A binder for this site on an OmpA-like domain-containing protein from Acetobacter has to cover a chemically mixed surface. Small and greasy side chains lie among exposed backbone groups and scattered charges, across helices, strands and loops, and any polar group that is buried needs a partner to replace the water it loses. The binder here is a 124-residue nanobody. All structures and binding effects described are calculated, and none has been measured.

Target sequence, which may be one domain of the protein: MAFHFVPQSDQLSSGQEGELDKIVRKRPNGPLVIRGFGDAASLSAQDQSDAVRLGLLRAKRLASELSKRGVPAPTITVRSDAFGTGAKVIVP

Starting nanobody: QVQLQESGGGLVQAGGSLRLSCAASGRTSSLKAMGWFRQAPGKEREFVAAVKWEDGSTYYADSVKGRFTISRDNAKNTVFLQMNSLKPEDTAVYYCAGVSYLYGADTVIPTIYWGKGTQVTVSS

Modelled complex:
């Protein structure tokens, strides 16, 4: 399930609470994998470093929102990729 | 780790075309993206193009958009750079690059692999 963020930010765009609720209903106890993407535009070292950091922050934001809804934190794995936008929650 | 081998460089007239290839070997399952940089004499190395391995999304420097096309062959761990409408200012050594990520507890560190480069010379 894909999630959207404010550009260049780890702030979730509004109106995605229903999508979070669907995940919790399907997988209240995990396991879940969250992939955050960091809006990279190039392979330059600076862009890659900045983007993987943003991707990780986005994944952690979603992990926090799911933990607030009762998904156990140890059952959530976060990953980051520099290229791409937003984040995805994946059921293994 | 990962070794990158470029081919396809050479001499071409302005307005012409070349196709560069880069084959990856070694621990290629760790690669998340591949692409190209170039370095003209007396200039810093600059980004040209990249392709994301998972979904094939492409990224280009503004100076090459509409003229260059990056593509891939996942089965052979190879990327290609089709260079059309070449200009003398495209003259450079072209380097293949690949990236993987190292995950720590609270960190992600990109590792960039480089090829040895292939010369492209565009004459007027």

Residues are numbered sequentially along each chain, without an antibody numbering scheme. Each trial is compared with the working design, the best one up to that point, and edits always refer to the nanobody.

Trial 1 makes the edit V99H in CDR3, where the valine rests against Leu43 in a target loop. The result is a large predicted loss, and the variant cannot be placed reliably on the target. The nanobody's Phe37, Phe47 and Ala50 also gather around this leucine, so a polar ring is probably ill suited to such a close, greasy setting.

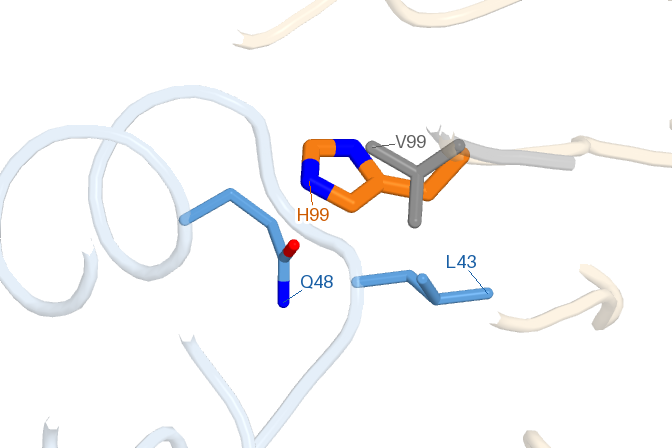
V99H beside target Leu43 and Gln48, with the old side chain in gray, the new one in orange and target residues in blue. These views use one predicted model apiece and draw its polar contacts as dashes; the description keeps to bonds found in a majority of the models.

Trial 2 combines Y59W in CDR2 with V108P in CDR3. The tyrosine lies against target Ala41 and Phe83, and the valine against Val52 and Leu56 of a target helix. The pair is predicted to be deleterious. Tryptophan keeps the tyrosine's partners and adds a hydrogen bond to the target's Ala40 backbone. Proline exchanges target Leu56 for Ser80, leaving the nanobody's Thr107 to meet the leucine. Either edit could be responsible.

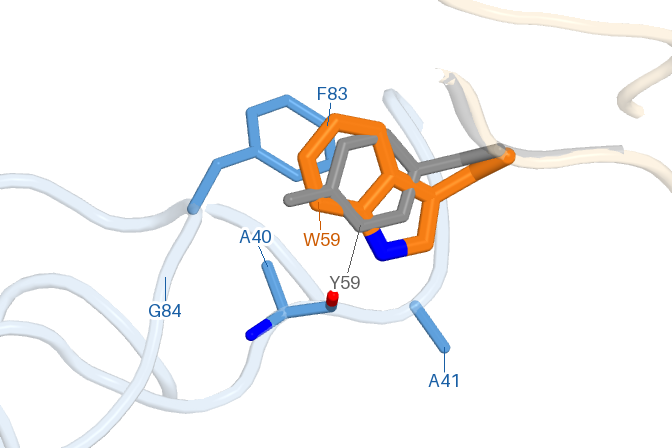
Y59W with target Ala40, Ala41, Phe83 and Gly84.

Trial 3 introduces I112Y in CDR3, at an isoleucine that contacts target Ala45. This gives a predicted gain and enters the working design. Tyrosine retains that contact and hydrogen-bonds to the backbone of target Leu43, Ser44 and Ala45. Its length and hydroxyl probably let it satisfy polar groups that a hydrocarbon side chain cannot.

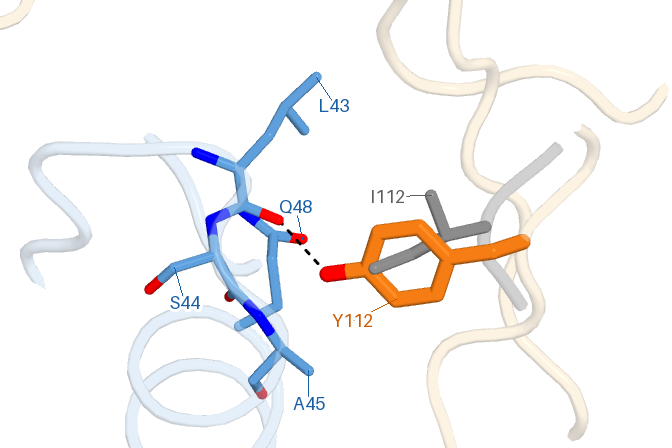
I112Y with target Leu43, Ser44, Ala45 and Gln48.

Trial 4 tests P110H in CDR3, where proline sits against Gln48, Ser49 and Val52 of the target helix. A predicted loss follows. Histidine keeps the glutamine and valine but loses the serine, and the nanobody's Tyr112 slips off target Ala45. The larger ring may fit poorly against the helix and displace its neighbors.

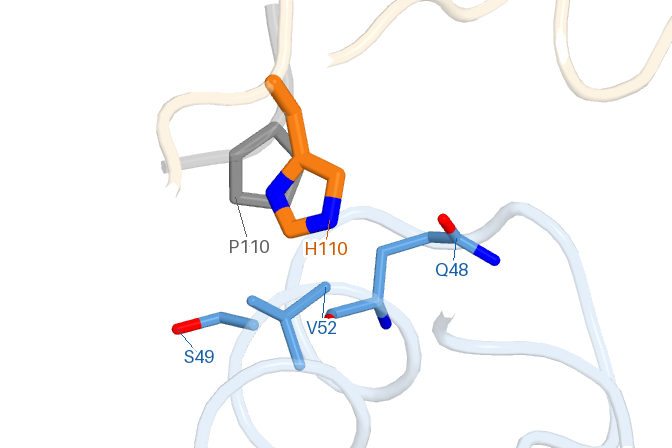
P110H with target Gln48, Ser49 and Val52.

In trial 5, Y59N replaces the tyrosine that covers target Ala41 and Phe83. The edit is predicted to be strongly deleterious, and no dependable binding arrangement emerges. A short, polar amide presumably cannot supply the broad face that the ring offers these nonpolar residues.

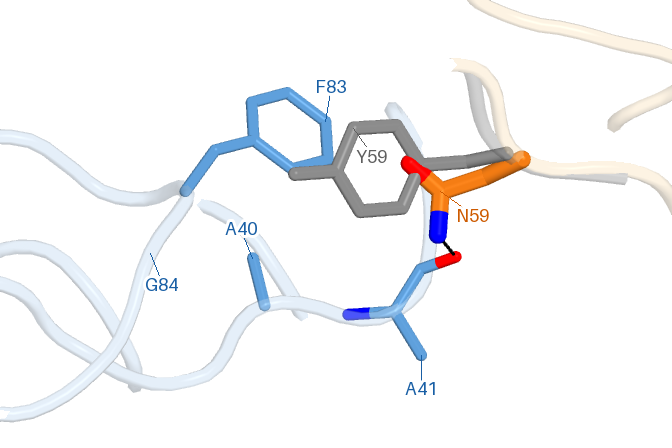
Y59N with target Ala40, Ala41, Phe83 and Gly84.

Trial 6 makes V99I, lengthening the side chain next to target Leu43. It is predicted to be neutral, and valine stays. Isoleucine holds the leucine and reaches target Gln48, but the nanobody's Tyr101 loses its contact with target Asp81 and its bond to the Ala82 backbone, while Pro110 leaves target Ser49. A slightly larger aliphatic group seems to be tolerated, with the added contact offset nearby.

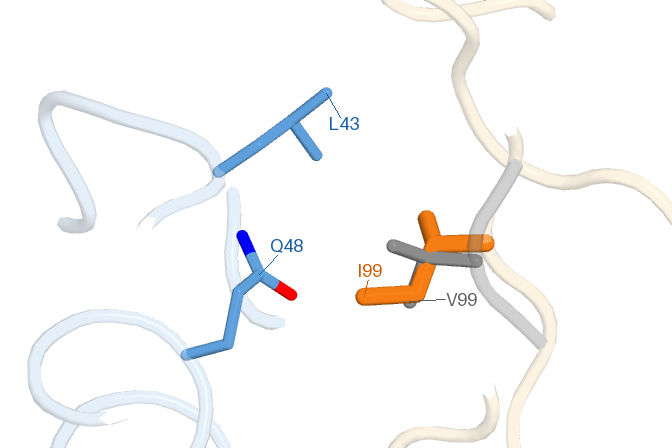
V99I with target Leu43 and Gln48.

Trial 7 applies Y112V to the tyrosine that bonds to the target backbone from Leu43 to Ala45. The predicted loss is large. Valine only grazes target Leu43, and a new contact between the nanobody's Val99 and target Gln48 does not compensate. Having neither the reach nor the hydroxyl, valine likely leaves this backbone unattended.

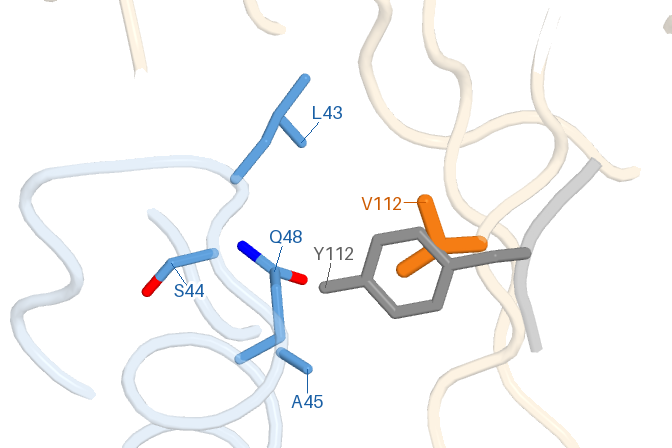
Y112V with target Leu43, Ser44, Ala45 and Gln48.

Trial 8 tries T107W in CDR3, where threonine just brushes target Leu56. The predicted effect is negligible, and the edit is not kept. Tryptophan is equally peripheral to the leucine, and the nanobody's Pro110 loses target Val52. The added bulk apparently finds little surface to bury.

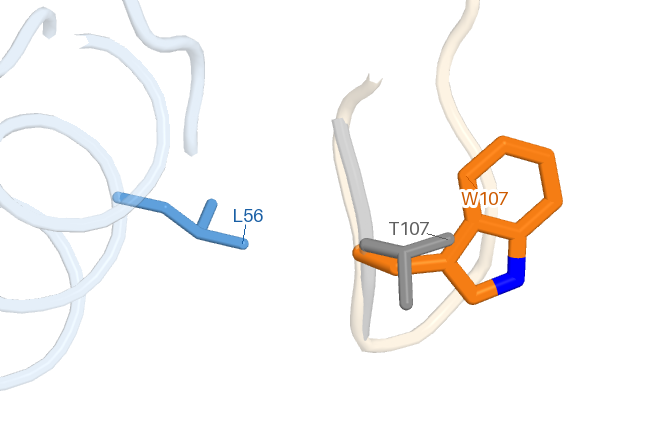
T107W with target Leu56.

Trial 9 makes Y101W in CDR3, at a tyrosine that contacts target Val52 and Asp81 and hydrogen-bonds to the Ala82 backbone. This is predicted to be deleterious. Tryptophan touches target Gln48, Val52 and Ala82 but forms no such bond, and the nanobody's Val108 and Pro110 lose target Leu56 and Val52, respectively. The wider ring may push the loop away from the helix while giving up a polar anchor.

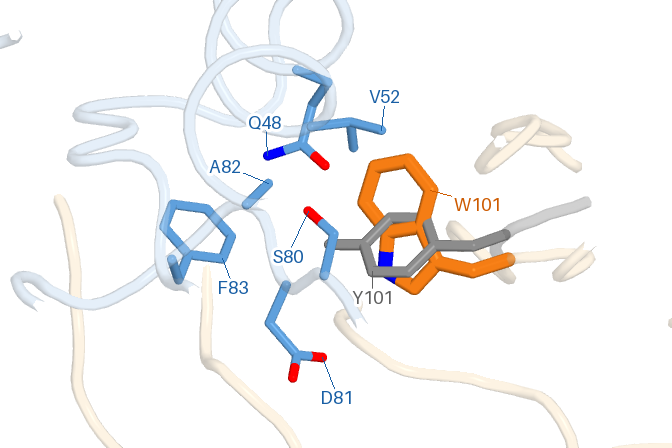
Y101W with target Gln48, Val52, Ser80, Asp81, Ala82 and Phe83.

Trial 10 pairs Y59P with Y101I. The first tyrosine covers target Ala41 and Phe83, and the second meets target Val52, Asp81 and the Ala82 backbone. Together they bring a large predicted loss, with no trustworthy model of the complex. Both aromatic faces disappear, and proline may also distort the nanobody's strand, but this trial cannot separate those effects.

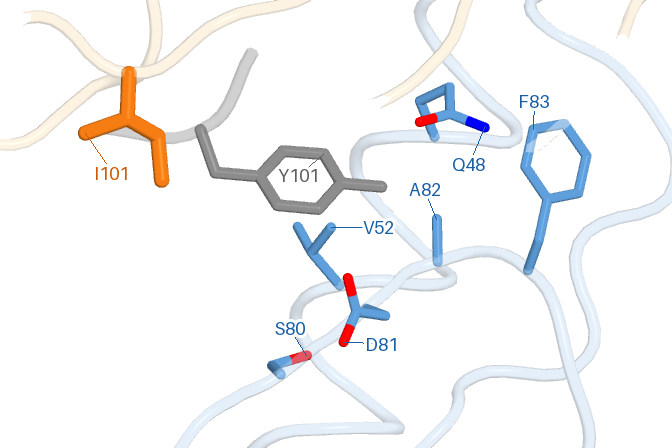
Y101I with target Gln48, Val52, Ser80, Asp81, Ala82 and Phe83, with the variant superimposed on the earlier design's pose.

Trial 11 puts Y59M at the tyrosine facing target Ala41 and Phe83. It is predicted to be strongly deleterious. Methionine keeps both partners and adds target Ser42, yet the nanobody's Lys52 loses its hydrogen bond to the target's Phe83 backbone. In CDR3, Val108 moves from target Leu56 to Ser80, and Pro110 leaves target Ser49. Hydrophobicity alone seems insufficient here, perhaps because a flat, rigid ring also steadies the surrounding contacts.

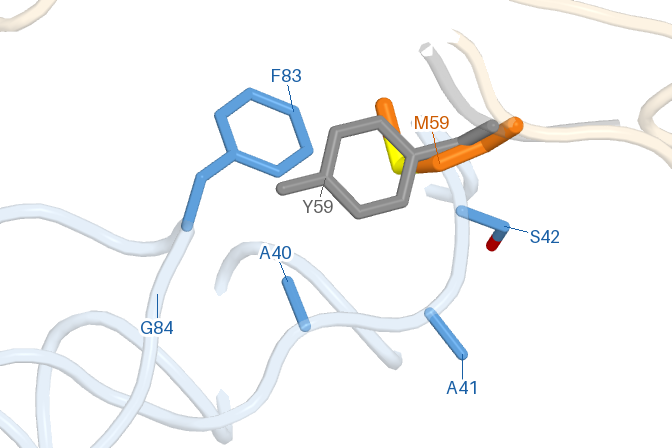
Y59M with target Ala40, Ala41, Ser42, Phe83 and Gly84.

Trial 12 makes G35F in CDR1, where glycine lies at the fringe of contact with target Leu43. The outcome is a large predicted loss, and the variant has no well-defined position on the target. The absence of a side chain probably leaves room for the leucine, and a phenyl ring would fill that space or crowd the nanobody itself.

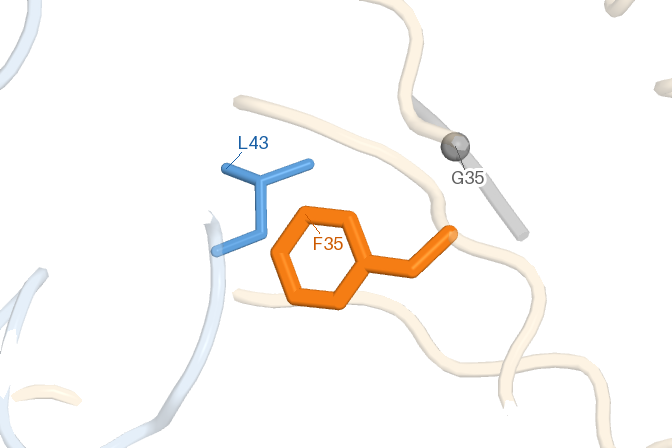
G35F with target Leu43.

Trial 13 introduces Y103Q in CDR3, where tyrosine lies along Arg79 of a target strand and hydrogen-bonds to the Ser80 backbone. The edit is predicted to be beneficial and is carried forward. Glutamine preserves both interactions. Nearby, the nanobody's Tyr101 trades its bond to target Ala82 for a packing contact, Val108 gains target Ser80, and Pro110 loses target Ser49. The ring is evidently dispensable in the model, and a slimmer polar group may suit this strand, though the contacts do not clearly explain the gain.

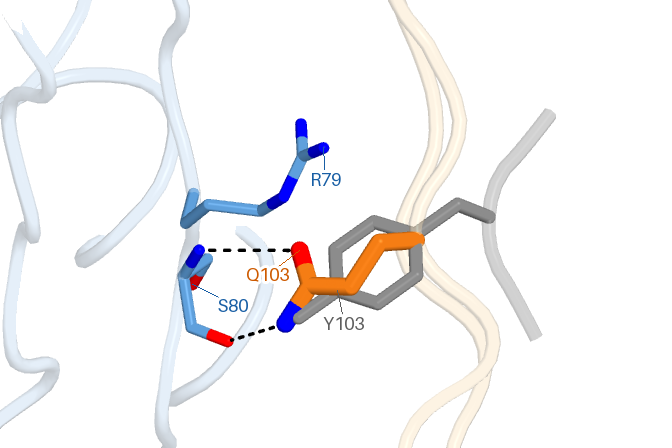
Y103Q with target Arg79 and Ser80.

Trial 14 applies P110G to the proline, which now contacts target Gln48 and Val52. A large loss is predicted. Glycine makes no lasting contact, the nanobody's Tyr101 loses target Asp81, and Val108 loses target Leu56 and Ser80. Removing the side chain and freeing the backbone probably loosens this whole stretch of CDR3.

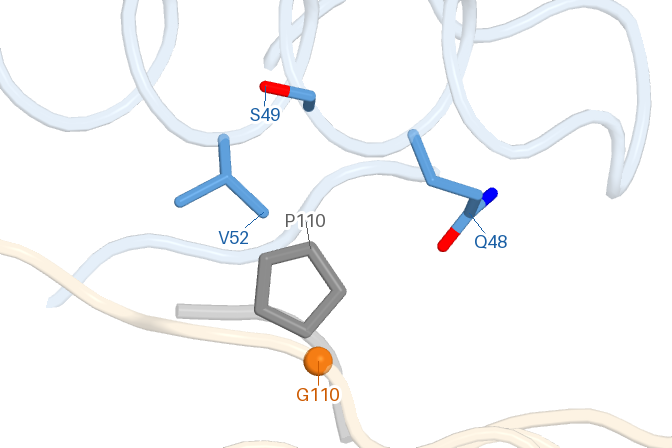
P110G with target Gln48, Ser49 and Val52.

Trial 15 combines Y59L and Y112F. The nanobody's Tyr59 covers target Ala41 and Phe83, while Tyr112 bonds to the backbone from Leu43 to Ala45 and touches Leu43, Ala45 and Gln48. The combination is predicted to be strongly deleterious. Leucine keeps its predecessor's partners, but the nanobody's Lys52 again loses its bond to target Phe83. Phenylalanine retains target Ala45 and Gln48 without the backbone bonds. Losing the ring at one position and the hydroxyl at the other could each contribute, in unknown proportions.

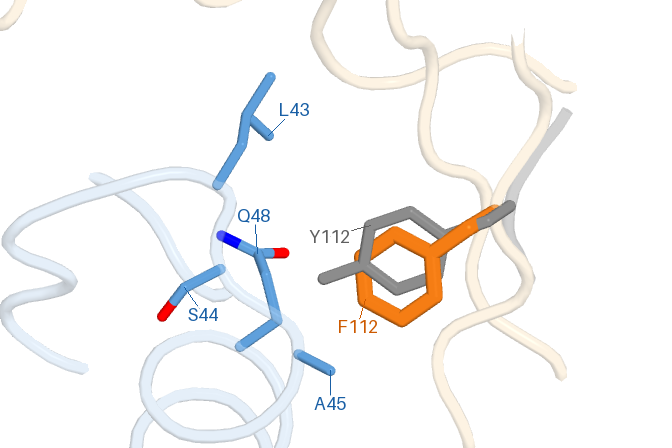
Y112F with target Leu43, Ser44, Ala45 and Gln48.

Trial 16 tests Y101I alone, at a tyrosine that now hydrogen-bonds to target Gln48 and contacts Val52, Asp81 and Ala82. It produces a predicted loss. Isoleucine keeps only the valine and aspartate. The nanobody's Lys32 gains a salt bridge to target Asp81, Gln103 a bond to the Val78 backbone, and Pro110 a contact with Ser49, while Lys52 loses its bond to target Phe83 and Val108 leaves Ser80. As with tryptophan, the inference is that tyrosine's shape and hydroxyl are hard to replace.

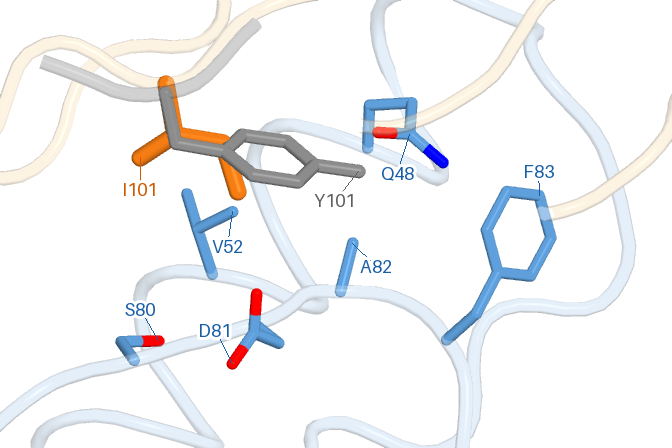
Y101I with target Gln48, Val52, Ser80, Asp81, Ala82 and Phe83.

Trial 17 joins K32A in CDR1 with W53L in CDR2. The lysine only skims target Asp81, and the tryptophan has no persistent target partner. The pair yields a predicted gain, and both edits enter the working design. Neither new residue holds a contact with the target, so the interface offers no explanation, and neither edit can be credited separately.

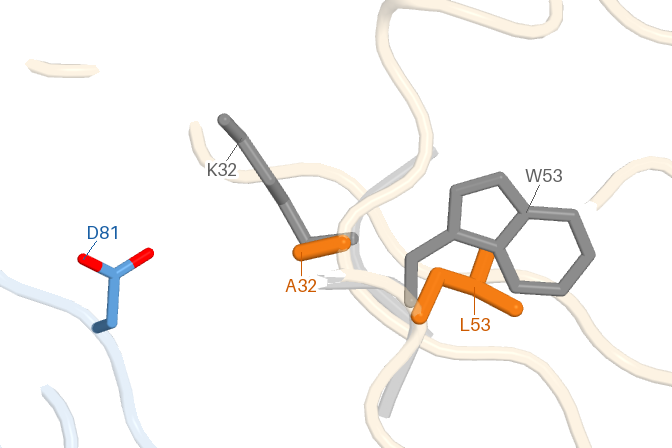
K32A and W53L with target Asp81.

Trial 18 makes P110T at the proline against target Gln48 and Val52. It is predicted to be neutral, and proline is retained. Threonine meets both residues only lightly. Read alongside histidine and glycine, this suggests that a compact side chain matters more here than the proline ring itself.

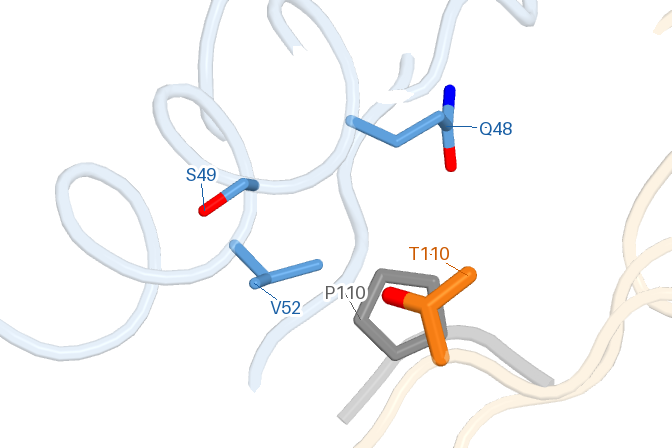
P110T with target Gln48, Ser49 and Val52.

The best design overall is the one from trial 17, carrying K32A, W53L, Y103Q and I112Y. It shows a large predicted gain over the starting nanobody, and its interface is modelled with confidence.

Final nanobody: QVQLQESGGGLVQAGGSLRLSCAASGRTSSLAAMGWFRQAPGKEREFVAAVKLEDGSTYYADSVKGRFTISRDNAKNTVFLQMNSLKPEDTAVYYCAGVSYLQGADTVIPTYYWGKGTQVTVSS

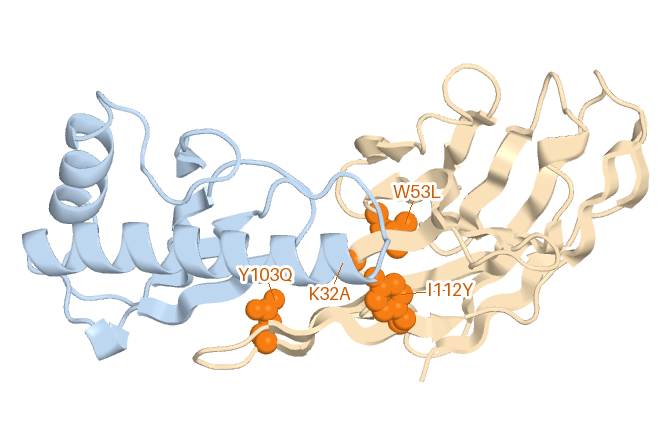
The whole final complex, with the target in pale blue, the nanobody in pale orange and the side chains that differ from the start as orange spheres.

The predictions favor a binder that encloses target Leu43 in a nonpolar pocket, formed here by Phe37, Phe47, Ala50 and a valine or isoleucine at 99, with Gly35 left small. They favor tyrosine at three nanobody positions: 59, against target Ala41 and Phe83; 101, between target Gln48 and Val52 on one side and Asp81 and Ala82 on the other; and 112, bonded to the target backbone from Leu43 to Ala45. Glutamine is preferred to tyrosine at 103, along target Arg79 and Ser80, and compact residues such as Val108 and proline or threonine at 110 suit the target helix. The modelled salt bridges from Glu54 to target Arg35 and from Asp106 to target Lys60 persist, and Lys52 bonds to the target's Phe83 backbone, but none of these nanobody residues is varied.

The predictions argue against a polar ring or added bulk in the pocket for target Leu43, nonaromatic residues at 59, tryptophan or isoleucine at 101, histidine or glycine at 110, and a short aliphatic side chain at 112. Extra size at the peripheral position 107 brings no predicted benefit, whereas smaller residues at 32 and 53 are favored as a pair.